# Mutating a minibinder against a Streptomyces FAD-binding FR-type domain-containing protein

The starting design is a 65-residue minibinder that lays its fourth strand along a strand of its target, an FAD-binding FR-type domain-containing protein from Streptomyces.

Target sequence: MITTDSFSSDRTFTVWQYTIAHHSRVLLRSPRRTDRDSRIDLHVGGVSAMFLRPSYERITIREGTEDERRRVISLVGPDPFERGQILHMIEGGHTAGFVLGGPLQYHESHASDDEPSGFPPMPPTA

Starting design: MKIRVEKDEDGIIVLIYEDKDYYKVAAYTPEDPIFLLLSLKKSEVDPDKVFEEVKKIVKELLKIF

The predicted pose of the binder on its target:
């Protein structure tokens, strides 16, 4: 598990799951393509706002500028918890989006597509 | 804890999850799918207009992203 300010990859990431209840979280995933590839998971917890498209080819994720942060907050409102949240600007292919939340975390593994990410806390599915 | 689902004539589906101090909102658009999450503080939004506010926010974000 690694926390990072930015991330880029030639791979395609999809919005794999997100939760609305309690602690809102989002998981983006690039599944293994071959048995030699790793699976890459990207996670943001403490999400107060996000706007994402289903997939991002050749993804880039960076911290937004102060101007971008002010613009996004003017549209979606300030963080109601007044925490030090991070604006993650996401681009890939011809699509863009954002996540306003906690630190960006990533994890590489040889787990199959339907195995859990291991980011705490994982939402129960049953 | 209360959940409302509303749909407008354009097919935009909004799920509003009411918590103690805020509304947690998810929205979905049918033709150009998006995944939206918002946290709206109850003290700052008219409870009768939450759906309208969410739709305005979606429309503005679609202009940018």

Binder F35, L37 and S39 make backbone hydrogen bonds with target L52, M50 and S48, respectively. The binder's helix and terminal F65 cover a hydrophobic patch around target F51 and F98, while its second and third strands meet the target loop at I20 to H22. All structures and binding outcomes here come from computation, not measurement. Each round mutates the best binder so far, called the reference.

Round 1. A26M and I64L change an alanine that grazes target I20 and a helix residue resting on target R71. With both, predicted association seems to hold, and the reference stays. M26 lies against target Y18 and I20, but L64 only brushes target R71 and L75, so gains and losses may cancel.

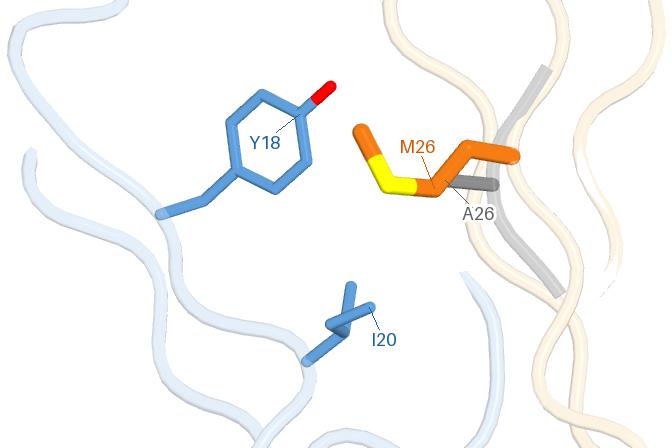
A26M beside target Y18 and I20, with the old side chain gray, the new one orange and target residues blue. The close-ups each come from a single predicted structure, whose polar contacts are dashed; the description keeps to bonds found in a majority of the models.

Round 2. I64L alone reshapes the side chain on target R71. The variant is expected to equal the reference in binding and is not kept. L64 contacts target R71 and L75, while binder S39 leaves target P80. Either aliphatic shape appears to serve.

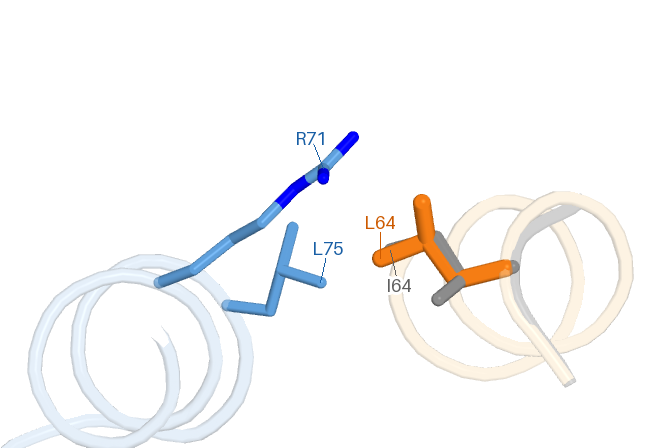
I64L with target R71 and L75.

Round 3. D32E alters the loop residue salt-bridged to target R53. On strand 4, I34V shortens a contact with target F51 and R53, and F35L removes a ring from target V15, Y18 and P54. Predicted binding is about the same, so the reference stands. The salt bridge goes, V34 keeps both partners, and L35 meets target Y18 and M50. A new hydrogen bond from binder Y28 to target Y18 may offset the losses.

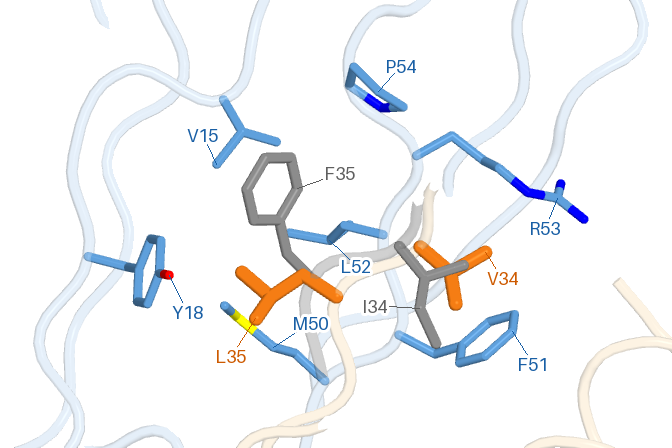
F35L and I34V with target V15, Y18 and M50 through P54.

Round 4. F35Y adds a hydroxyl near target V15, Y18 and P54. I57R and L61K put charges in the helix, where I57 skims target L75 and V76 and L61 covers target F51 and F98. Modelled association seems to deteriorate, and all three are dropped. Y35 and R57 retain the old contacts, but K61 leaves both rings for target L75. A charge probably suits that patch poorly, though L61K is not isolated.

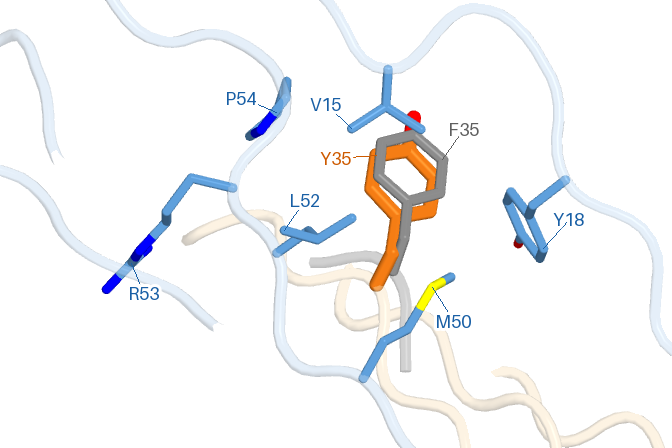
F35Y with target V15, Y18, L52 and P54.

Round 5. L15H makes a strand 2 residue at the fringe of target I20 more polar. The variant is expected to match the reference, which stays. H15 has no lasting target contact, suggesting that the leucine's light touch contributes little.

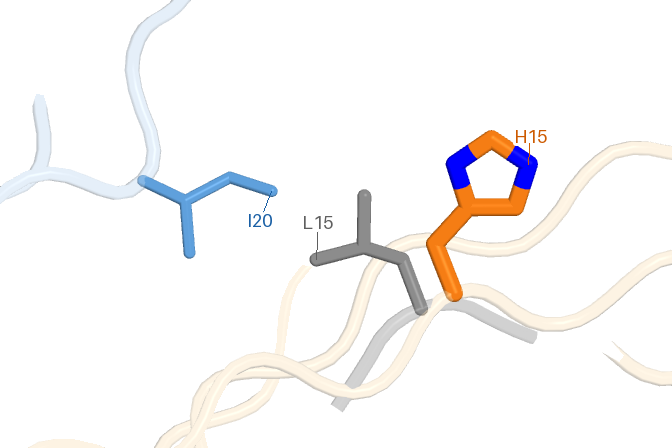
L15H with target I20.

Round 6. K24T shortens a strand 3 lysine that contacts target I20 and hydrogen-bonds to the backbone of target H22. F65G removes the ring lying on target F51, M89 and A96 to F98. This variant is predicted to bind worse and is discarded. T24 keeps only target I20, and G65 scarcely reaches the target. Uncovering the hydrophobic patch is a likely cause, although the lost hydrogen bond may contribute.

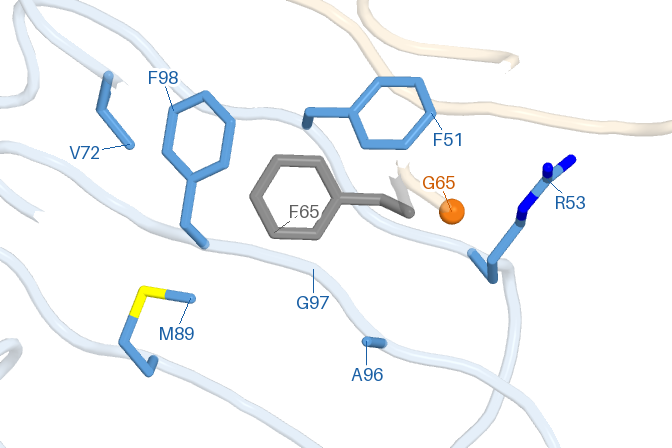
F65G with target F51, M89, A96, G97 and F98.

Round 7. L61F enlarges the helix residue on target F51 and F98. Computed association seems to hold, leaving the reference unchanged. F61 additionally reaches target L75 and V76, but binder L36 and L38 lose target F51 and V76, respectively. The ring appears to take over its neighbours' packing.

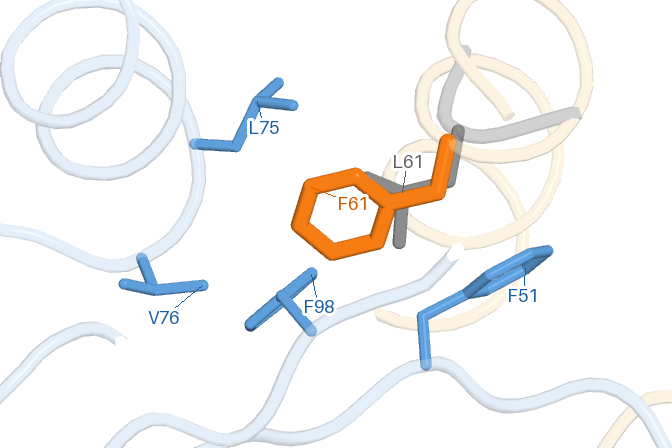
L61F with target F51, L75, V76 and F98.

Round 8. L40E and L61E replace a strand 4 leucine grazing target V76 and the helix leucine on target F51 and F98. The variant is expected to fall far short of the reference and is dropped. No reliable bound arrangement emerges, so contacts cannot be read. The cost of burying carboxylates against nonpolar surface is a plausible reason, with neither mutation isolated.

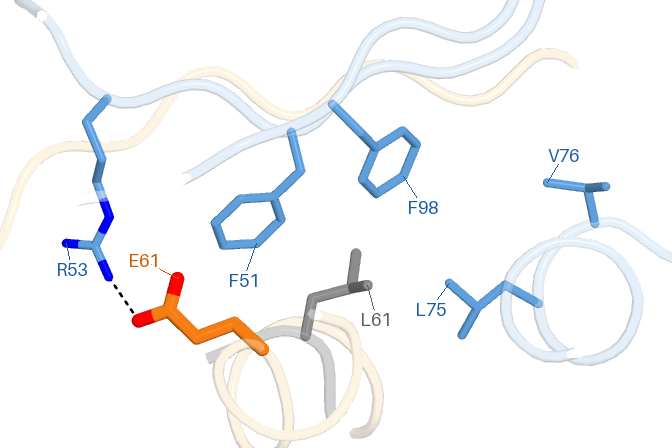
L61E with target F51, R53, L75, V76 and F98.

Round 9. L37S shrinks a strand 4 side chain lying across target Y18, I20 and M50. Predicted binding is about the same, and leucine stays. S37 keeps its packing and backbone bond with target M50, while binder A26 settles against target I20, perhaps compensating.

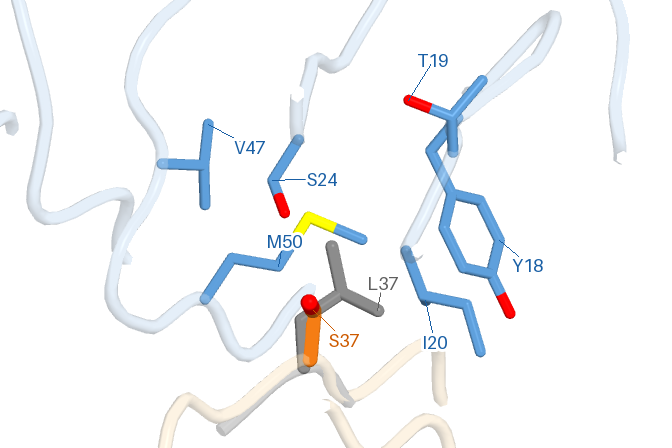
L37S with target Y18, I20 and M50.

Round 10. V58I adds a carbon to a helix residue without steady target contact. Predicted association seems to improve, and this becomes the reference. I58 brushes target F51, and binder F65 gains target V72. The extra bulk may tighten helix packing around the hydrophobic patch.

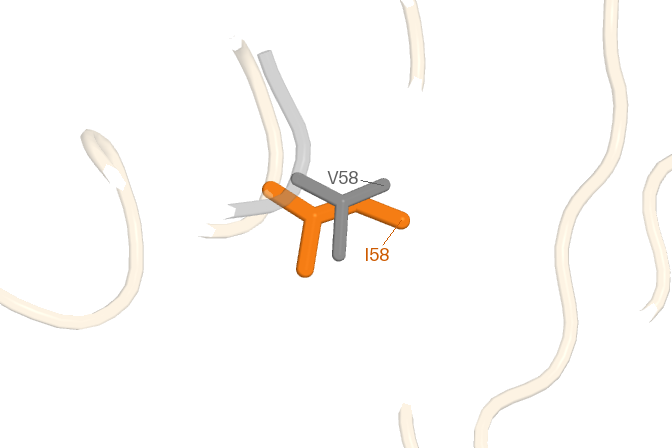
V58I, with no target residue near enough to draw.

Round 11. Y22N replaces a strand 3 ring resting on target F81. The variant is expected to equal the reference and is set aside. N22 contacts target P80 instead, so an aromatic group seems optional here.

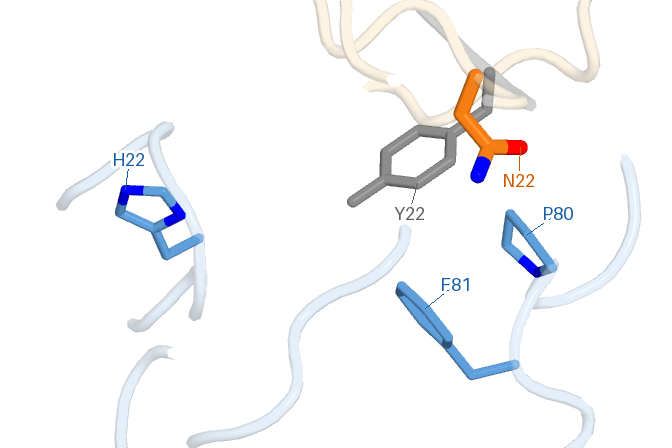
Y22N with target H22, P80 and F81.

Round 12. L15F enlarges the residue skimming target I20, and K24R replaces a lysine that now touches target I20 and hydrogen-bonds to target S24. Modelled binding is about the same, and neither is kept. R24 preserves the hydrogen bond but not the packing, while F15 finds no steady partner. The added bulk apparently goes unused.

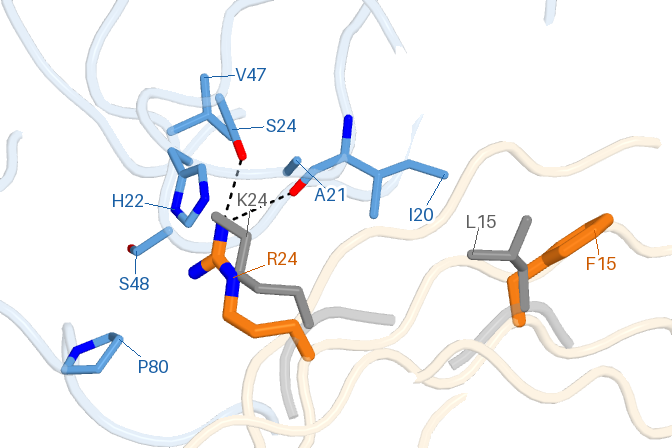
K24R and L15F with target I20, A21, H22 and S24.

Round 13. P33G removes the proline against target P54 at the start of strand 4, and E53K reverses a helix charge with no steady target contact. Computed association seems to improve, and both enter the reference. G33 lightly touches target L52 to P54, and K53 still has no partner. Target R53 gains packing from binder I34 but loses its salt bridge to binder D32. Backbone freedom might help, but the contacts do not explain the gain.

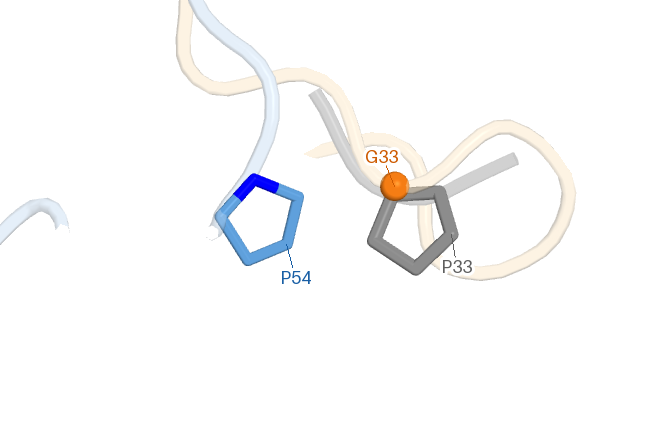
P33G with target P54.

Round 14. S39W replaces the serine that hydrogen-bonds to the backbone of target S48 and touches target P80. The variant is expected to match the reference, so serine stays. W39 spreads over target H22, S48, P80 and F81 without those bonds, probably an even trade of strand pairing for packing.

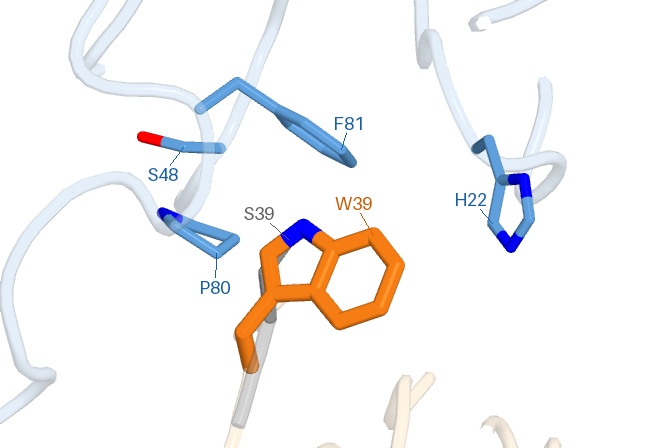
S39W with target H22, S48, P80 and F81.

Round 15. D32E lengthens an acid now only grazing target R53, and L38V trims a strand 4 contact with target V76. Predicted binding is about the same, and the reference stands. E32 has no stable contact, while V38 still reaches target V76, which may be all this position needs.

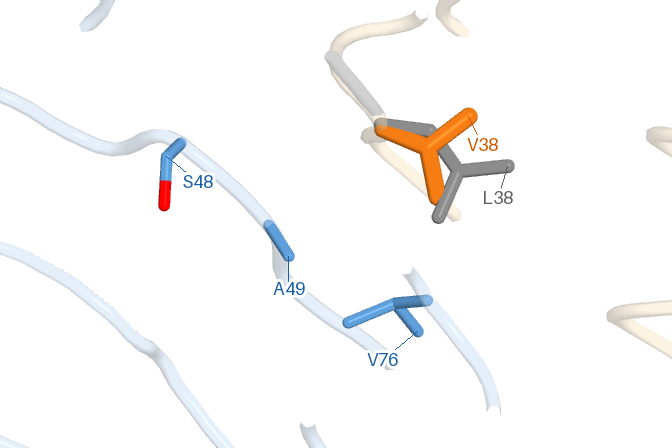
L38V with target S48, A49 and V76.

Round 16. V14A trims a strand 2 residue without steady target contact, F35L removes the ring on target V15, Y18 and P54, and L37F replaces a leucine on target Y18 and M50. Modelled association seems to improve, and all three carry forward. L35 takes over target Y18 and M50, while F37 spans target I20, S24, V47, S48 and M50. Both keep their backbone bonds. Moving the ring along the strand may fill this surface better, though no single mutation can be credited.

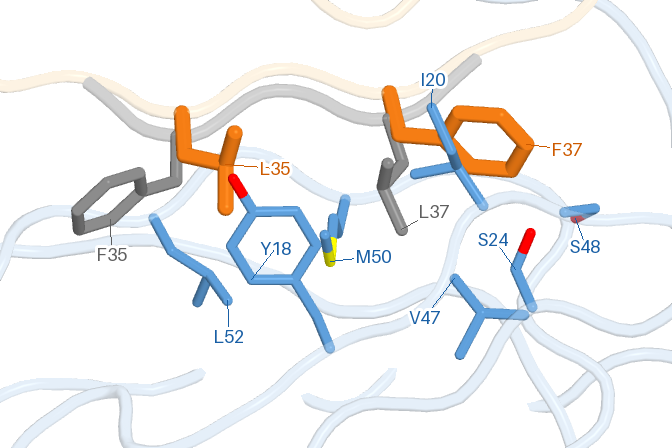
L37F and F35L with target Y18, I20, S24, V47, S48, M50 and L52.

Round 17. I34V and L36F change two strand 4 residues on target F51, the first also touching target R53. The variant is expected to surpass the reference in binding and replaces it. Both new side chains contact target F51, binder D32 gains a backbone hydrogen bond to target R53, and binder L35 trades target M50 for V15. A ring beside a smaller neighbour may fit target F51 more closely, but neither mutation is tested alone.

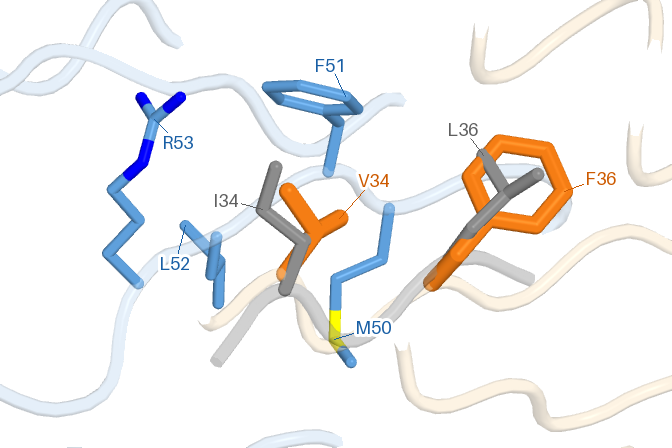
I34V and L36F with target M50, F51, L52 and R53.

The round 17 design is the best overall and is predicted to bind far better than the start, with a confidently modelled interface. It carries V14A, P33G, I34V, F35L, L36F, L37F, E53K and V58I.

Final design: MKIRVEKDEDGIIALIYEDKDYYKVAAYTPEDGVLFFLSLKKSEVDPDKVFEKVKKIIKELLKIF

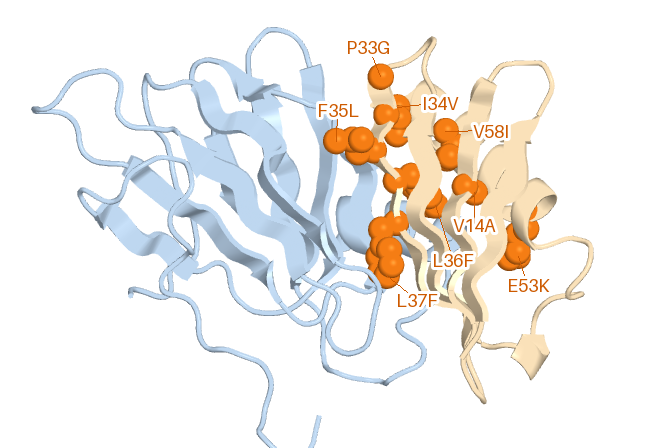
The final complex, with the target pale blue, the binder pale orange and side chains that differ from the start as orange spheres.

The predictions favor a binder strand whose positions 35, 37 and 39 pair with the backbone of target L52, M50 and S48, with hydrophobic side chains on both faces. On one face, they favor leucine at 35 combined with phenylalanine at 37, covering the target from V15 and Y18 to I20 and V47. On the other, they favor valine at 34 with phenylalanine at 36 against target F51, and an aliphatic residue at 38 against target V76. Isoleucine at binder 58, leucine or phenylalanine at 61 and a ring at 65 complete the cover of target F51.

The substitutions tried at binder 15, 22 and 64 make little predicted difference, and extra bulk brings no gain where it displaces existing packing or strand bonds. The changes to avoid, each seen only in combination, are charges in the nonpolar region at binder 40, 57 and especially 61, and loss of the ring at 65 along with the lysine at 24.